Client: The target is a leucine-rich repeat protein from Vibrio: MTTHTLEVNDVKFDKETGTIVSYEADYRDIEIPSHFDNVEVRIIGRNAFCHNWITNIILPNTLQRLDYGALSMNFITHIVVPESVEFIGEYALYMEDAEIKVDILNENADVDYCAIHSPEYLDELEEEDEL

My starting binder is this nanobody: QVQLQESGGGLVQAGGSLRLSCAAAGRTSSIASVGWFRQAPGKEREFVGTMKLSSGSTYYADSVKGRFIISRDNAKNTVYLQMNSLKPEDTAVYYCAAQAWRRAIDLYRLYWGQGTQVTVSS

Here is the predicted structure of the unmutated complex.
């Protein structure tokens, strides 16, 4: 198994904010580089990697934020969140069917109380399915 | 509220073929991708392959690449796993899973089928 370092065409990337907007490839064992085209990767945006069957991801030391659902609904079992990360949003590290070990290196990071675990009522929100 | 039902499992001799089906019901328009997994006795659940429904793009585990083919029939809301050149080590319970969007929380959720047994005899 070989970790694939992402290239700019593997993502939709906002160069003005350094945001990965969405993952556009199919690799499951990946590394996010610190830069795309000399622009630092600073934010993993809302749902950017959600539902991509990913098993391993290495985050860059330039990263500042994991937004809502950023890495959610994958199969990641261990992740290191670099010291540079100051904010981890709701569901950013939530894995429904995988146990995840999260090593958050910045003790002062603002981590949502549901960043890793969902509340029990998530199943009760299913009624919005057919409109 | 996506329901998945696998079918097509059974007993087959080594070198043979089977086609598994994963029929989806409920909020099928919300499904973005379907994955196939398998679990042999005493082993962890193993990734087999996936398909993104918007593009038809597929991705396979190395152990099955070139032998297994994922396809779909949009009219029937069904994804297939064509398994060729089967080996005894392919023996497992095969599961399909779907990643489906939930509007209320703007997040994808994972739904699993019940599984279908595939047994490959030598």
């Amino acid at each position: 198994m070989t970790t694939h370092t992402l290239e700019v065409n593997d993502v939709k990337f906002d160069k003005e904010t350094g945001t990965i907007v969405s993952y556009e490839a199919d690799y499951r064992d990946i590394e996010i580089p610190s830069h795309f085209d000399n622009v630092e990767v600073r934010i993993i945006g809302r749902n950017a990697f959600c539902h991509n069957w990913i098993t391993n991801i290495i985050l860059p030391n330039t990263l500042q934020r994991l937004d809502y659902g950023a890495l959610s609904m994958n199969f990641i079992t261990h992740i290191v969140v670099p010291e540079s990360v100051e904010f981890i949003g709701e569901y950013a590290l939530y894995m429904e069917d995988a146990e995840i070990k999260v090593d958050i290196l910045n003790e002062n990071a603002d981590v949502d109380y549901c960043a890793i675990h969902s509340p029990e009522y998530l199943d009760e929100l299913e009624e919005e399915d057919e409109l | 509220q996506v329901q998945l039902q696998e079918s097509g499992g059974g007993l087959v001799q080594a070198g043979g073929s089977l086609r598994l089906s994963c029929a989806a019901a409920g909020r099928t328009s919300s499904i973005a991708s379907v994955g196939w997994f398998r679990q042999a006795p005493g082993k962890e659940r193993e990734f087999v392959g996936t398909m993104k429904l918007s593009s038809g793009s597929t991705y396979y585990a190395d152990s099955v690449k070139g032998r297994f083919i994922i396809s779909r029939d949009n009219a029937k809301n069904t994804v297939y796993l064509q398994m060729n050149s089967l080996k005894p080590e392919d023996t497992a319970v095969y599961y399909c899973a779907a990643q489906a969007w939930r509007r209320a929380i703007d997040l994808y959720r994972l739904y699993w089928g019940q599984g279908t047994q595939v047994t490959v005899s030598s």

Where do they meet?

Consultant: The site combines target loops bearing Asp26, His51, Trp53, Met73, Phe75, Tyr91 and Asp97 with an acidic helical stretch including Glu126 and Asp129. Numbering is sequential along each chain, not by an antibody scheme. All structures and binding effects here are computed rather than measured. Each candidate is compared with the best design so far, the template.

Client: Is swapping binder Tyr111 to His, in CDR3, deleterious to binding?

Consultant: Yes, severely, by prediction. Tyr111 rests against target Glu126 and hydrogen-bonds to it, whereas the histidine candidate has no reliable placement. The shorter side chain may fail to reach that acid.

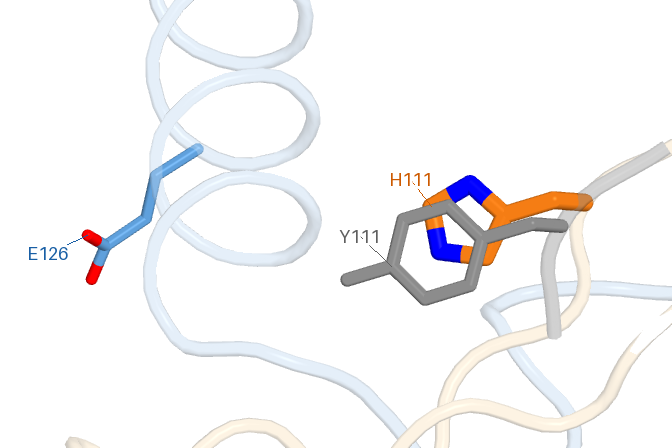
Binder Tyr111 to His beside target Glu126, with the old side chain gray, the new one orange and target residues blue. Dashes in these pictures mark polar contacts in a single prediction; the discussion ignores those that don't recur across predictions.

Client: Is binder Gly26 to Pro, in CDR1, an improvement or a regression?

Consultant: A predicted regression. Gly26 has no steady target contact, yet proline leaves the docking uncertain. Contacts don't explain this; proline may restrict a backbone that needs glycine's freedom.

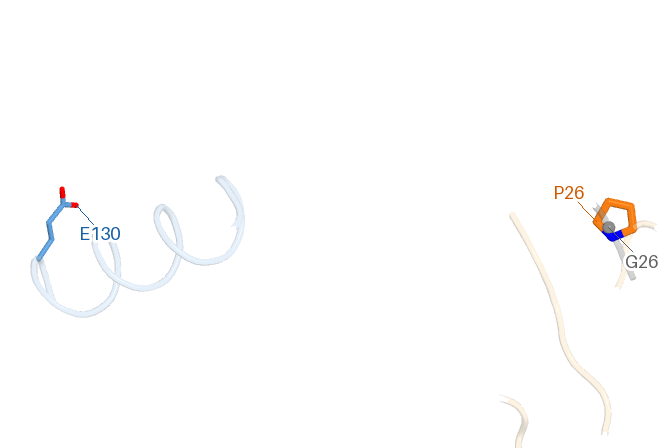
Binder Gly26 to Pro, with target Glu130.

Client: True or false: with Leu110 to Arg in CDR3, the binder binds less well.

Consultant: False; it is predicted to bind better, and becomes the template. Leucine lies against target Trp53, Phe75 and Asp97. Arginine keeps the Phe75 contact, hydrogen-bonds to the backbone of target Met73 and forms a salt bridge with Asp97. Its long stem and charged tip probably suit this partly greasy, partly acidic patch.

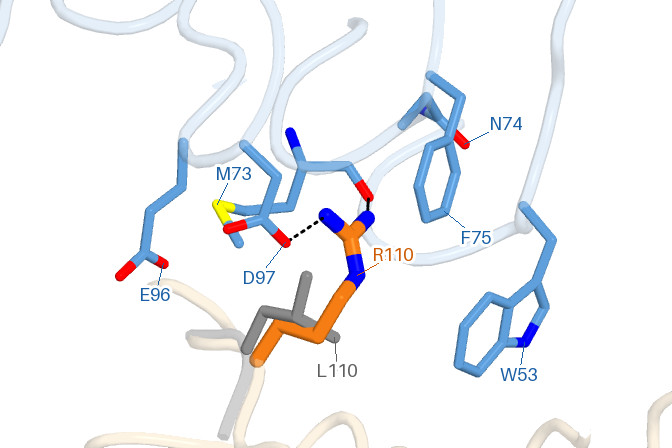
Binder Leu110 to Arg among target Trp53, Met73, Phe75 and Asp97.

Client: Does binder Ser57 to Tyr, in CDR2, harm binding?

Consultant: Yes, the predicted harm is large. Serine hydrogen-bonds to target Asp26, while tyrosine yields no credible complex. A rigid aromatic ring may fit poorly beside that acid.

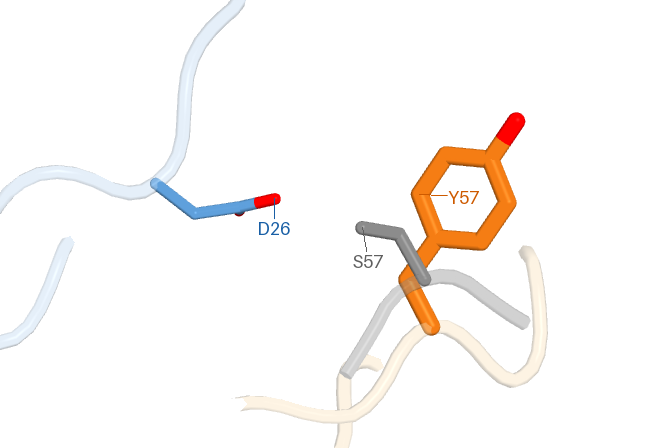
Binder Ser57 to Tyr, with target Asp26.

Client: Take binder Arg27 to Tyr, Tyr59 to Trp, Arg102 to Gly and Asp106 to Thr together, spanning all three CDRs. Improvement or regression?

Consultant: A large predicted regression, with no dependable pose. In the template, Arg27 hydrogen-bonds to the backbone of target Asp129, and Tyr59 touches target Asp26 and Arg28. Salt bridges link Arg102 to target Glu126 and Asp129, and Asp106 to target Arg46. Removing those charge pairs plausibly hurts, but no single swap can be blamed.

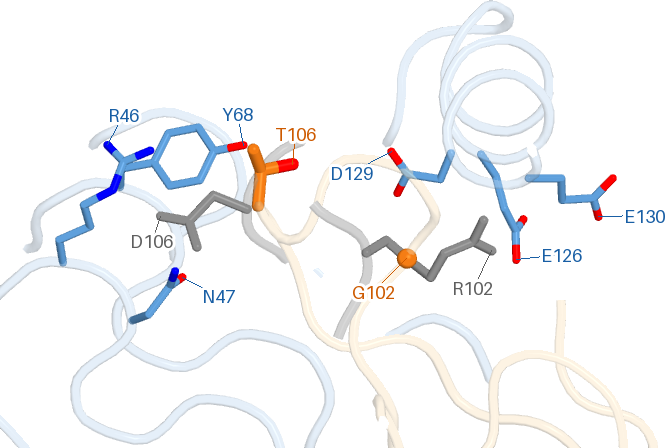
Binder Asp106 to Thr and Arg102 to Gly, overlaid on the earlier pose, with target Arg46, Asn47, Glu126 and Asp129.

Client: True or false: binder Leu107 to Tyr, in CDR3, weakens binding.

Consultant: True, predicted binding falls sharply. Tyrosine keeps leucine's contact with target Tyr91 and adds target Tyr94. Some contacts appear elsewhere, but binder Arg27 and Ala104 lose hydrogen bonds to target Asp129. The larger ring may shift the binder away from the helical stretch.

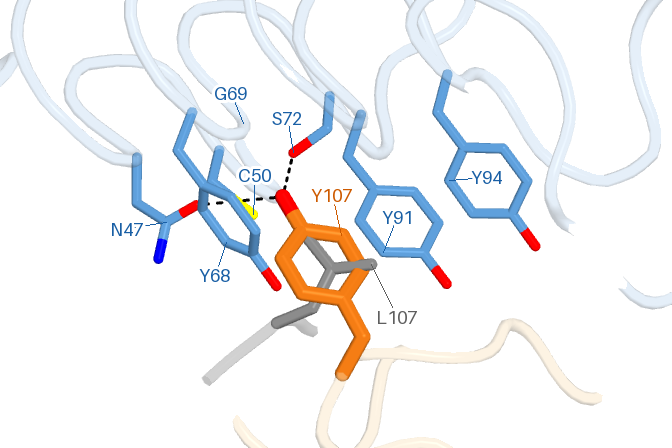
Binder Leu107 to Tyr, with target Tyr68, Tyr91 and Tyr94.

Client: Is binder Tyr59 to Phe, in CDR2, deleterious?

Consultant: No, it is predicted to be neutral, so the template keeps tyrosine. Either ring lies against target Asp26 and Arg28, suggesting that the hydroxyl adds little.

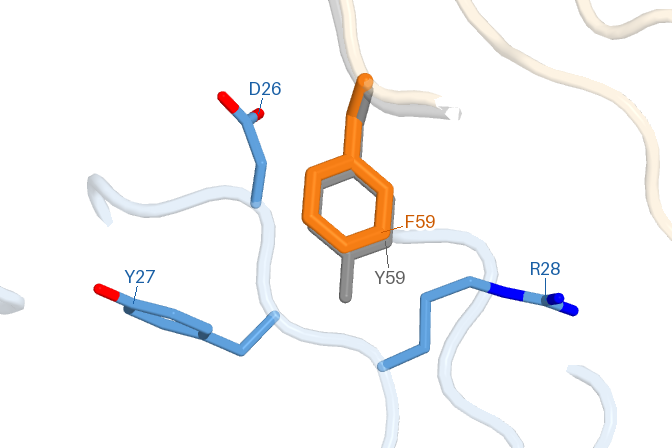
Binder Tyr59 to Phe, with target Asp26, Tyr27 and Arg28.

Client: Is binder Leu107 to Gly a step forward or back?

Consultant: A long step back in the predictions, with no settled docking. Glycine removes the side chain that meets target Tyr91 and may loosen the loop. Together with the tyrosine result, this suggests a spot sensitive to size in both directions.

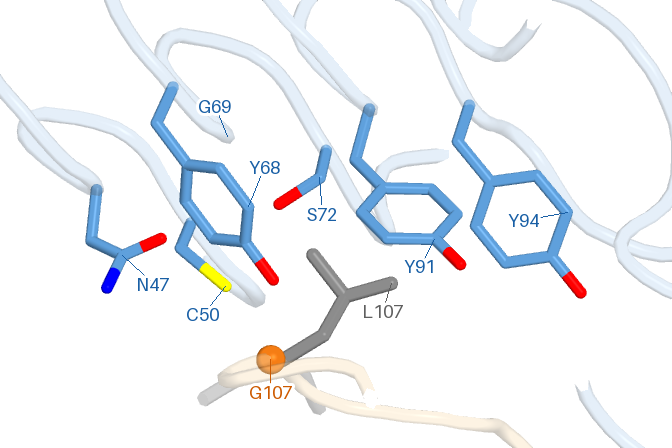
Binder Leu107 to Gly, with target Cys50, Tyr68 and Tyr91.

Client: True or false: with Tyr111 to Val, the binder falls short of the template.

Consultant: True, it is expected to bind far less well, and its placement is uncertain. Valine's side chain cannot supply tyrosine's hydrogen bond to target Glu126. Since histidine also fares badly, both reach and a hydroxyl may matter.

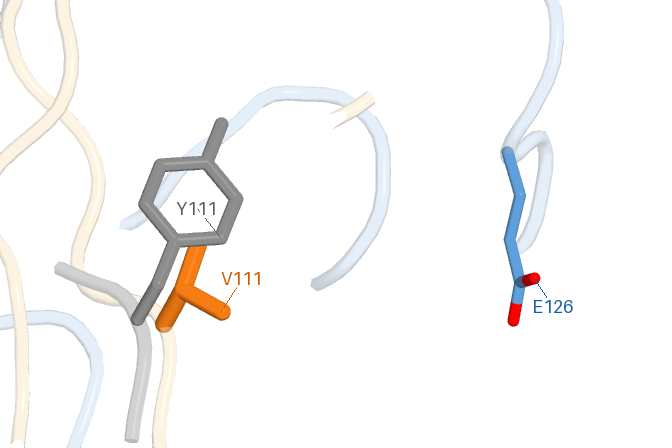
Binder Tyr111 to Val, with target Glu126.

Client: Is binder Arg103 to His, in CDR3, harmful?

Consultant: Yes, very harmful by prediction, leaving no trustworthy pose. In this template Arg103 hydrogen-bonds to target Asp129 through its backbone, which histidine could also do, so that contact doesn't explain the loss.

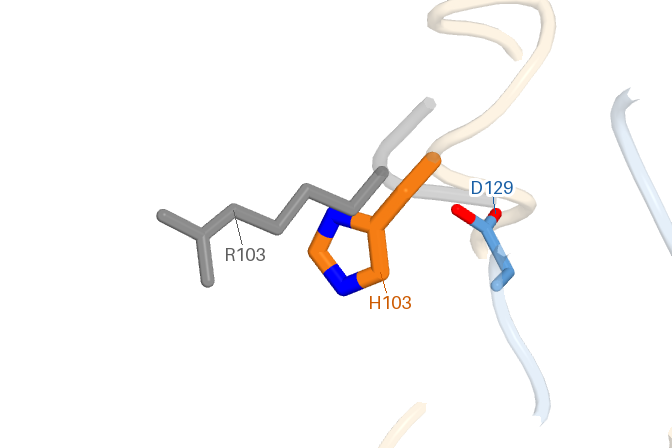
Binder Arg103 to His, overlaid on the earlier pose, with target Asp129.

Client: Does binder Ile105 to Asn, also in CDR3, improve on the template or regress?

Consultant: Predicted binding regresses steeply. The backbone hydrogen bond to target Tyr68 survives, but isoleucine's packing against target Leu122 and Leu125 disappears, and binder Arg27 and Arg102 lose some contact with target Asp129. A polar amide is probably a poor partner for those leucines.

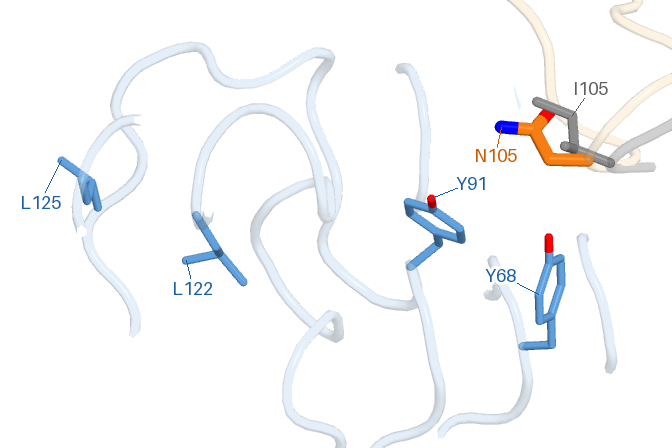
Binder Ile105 to Asn, with target Tyr68, Leu122 and Leu125.

Client: True or false: binder Gln99 to Tyr, in CDR3, costs binding.

Consultant: False; modelled binding improves, and Tyr99 joins Arg110 in the template. Like glutamine, tyrosine nestles against target His51 and Trp53. It also reaches target Met73, hydrogen-bonding to that backbone instead of His51's. Binder Arg110 gains hydrogen bonds to the backbones of target Asn74 and Met95, though some packing is lost elsewhere. The ring seems to fill this aromatic neighbourhood better.

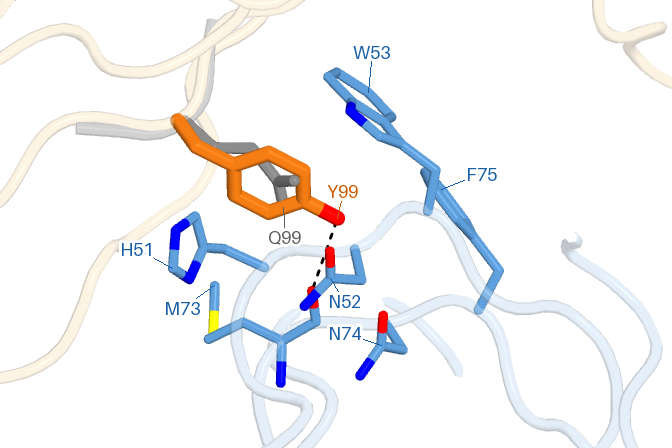
Binder Gln99 to Tyr among target His51, Trp53 and Met73.

Client: Is binder Arg103 to Leu deleterious?

Consultant: Yes, the computed loss is large. In the current template, Arg103 makes both a backbone hydrogen bond and a salt bridge with target Asp129. Leucine finds no lasting contact, and binder Leu107 parts from target Tyr68. Losing touch with Asp129 may unsettle the loop.

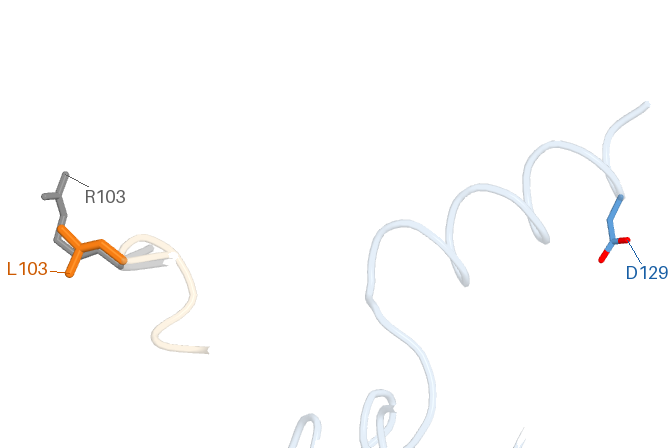
Binder Arg103 to Leu, with target Asp129.

Client: What about binder Tyr59 to His, Tyr99 to His, Leu107 to Val and Tyr111 to Asp together: improvement or regression?

Consultant: A severe predicted regression, with no convincing complex. The swaps alter the partners of target Asp26 and Arg28, the Trp53 patch, Tyr68 and Tyr91, and Glu126. Binder Asp111 could repel Glu126, but the individual effects can't be separated.

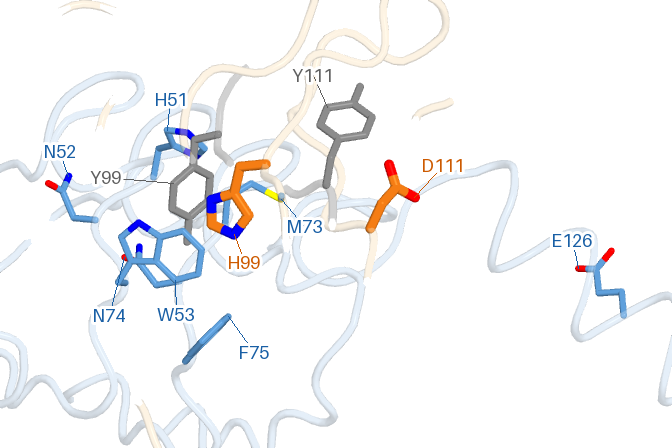
Binder Tyr99 to His and Tyr111 to Asp, with target His51, Trp53, Met73 and Glu126.

Client: True or false: with Lys52 to Arg, Ser57 to Arg and Tyr59 to Asn in CDR2, plus Arg103 to Pro, the binder no longer binds as well.

Consultant: False; it is predicted to bind better, and all four swaps enter the template. Arg52 keeps lysine's salt bridge to target Asp26 and adds hydrogen bonds to target Asn52 and the Ala25 backbone. Where Ser57 only grazes Asp26, Arg57 forms a salt bridge. Asn59 gives up tyrosine's contact with target Arg28 but hydrogen-bonds to Asp26's backbone. Pro103 loses arginine's polar bonds to target Asp129 yet stays against it. Closer engagement of Asp26 is a plausible reason, though no swap is isolated.

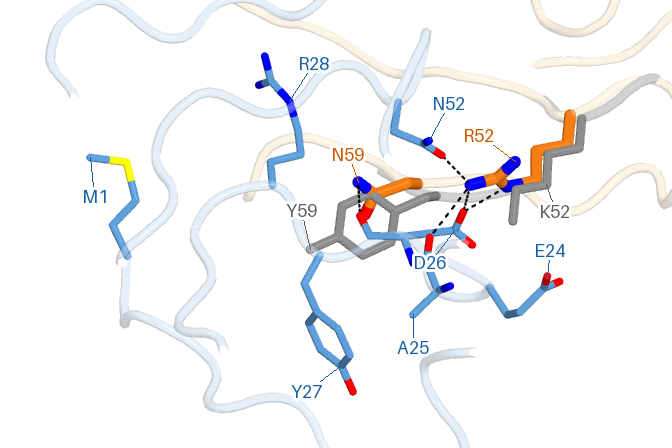
Binder Lys52 to Arg and Tyr59 to Asn, with target Ala25, Asp26, Arg28 and Asn52.

Client: Which design comes out best overall?

Consultant: That candidate, carrying Arg52, Arg57, Asn59, Tyr99, Pro103 and Arg110. Its interface is confidently modelled, and its predicted binding far exceeds that of the start: QVQLQESGGGLVQAGGSLRLSCAAAGRTSSIASVGWFRQAPGKEREFVGTMRLSSGRTNYADSVKGRFIISRDNAKNTVYLQMNSLKPEDTAVYYCAAYAWRPAIDLYRRYWGQGTQVTVSS

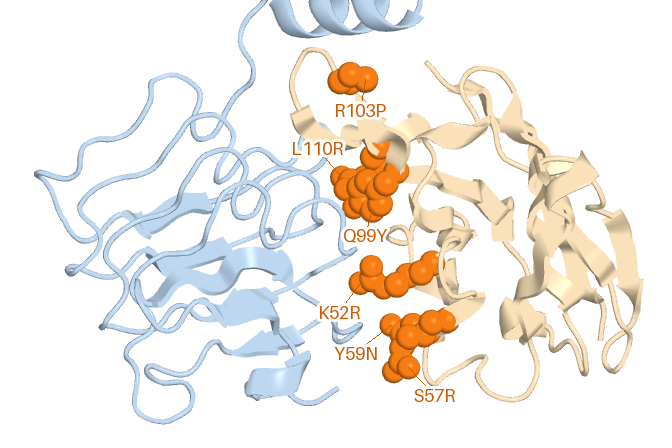
The final complex, with the target pale blue, the binder pale orange and side chains that differ from the start as orange spheres.

Client: So what does this target want from a binder?

Consultant: The predictions favor positive side chains facing its acids, with CDR3 carrying most of the interface. The clearest gains are binder Arg110 beside target Asp97 and Phe75, and binder Tyr99 against target His51, Trp53 and Met73. Binder Arg52, Arg57 and Asn59 around target Asp26 are supported only as a group with Pro103. Binder Arg102 and Arg109 pair with the acidic helical stretch, and binder Asp106 with target Arg46, though none is tested alone.

On the binder, the predictions also favor keeping hydrophobic Ile105, medium-sized Leu107, hydrogen-bonding Tyr111 and flexible Gly26. They argue against asparagine at 105, tyrosine or glycine at 107, histidine or valine at 111, proline at 26, tyrosine at 57, and histidine or leucine at 103. As positions 57 and 103 show, one poor swap need not rule out different chemistry at the same spot.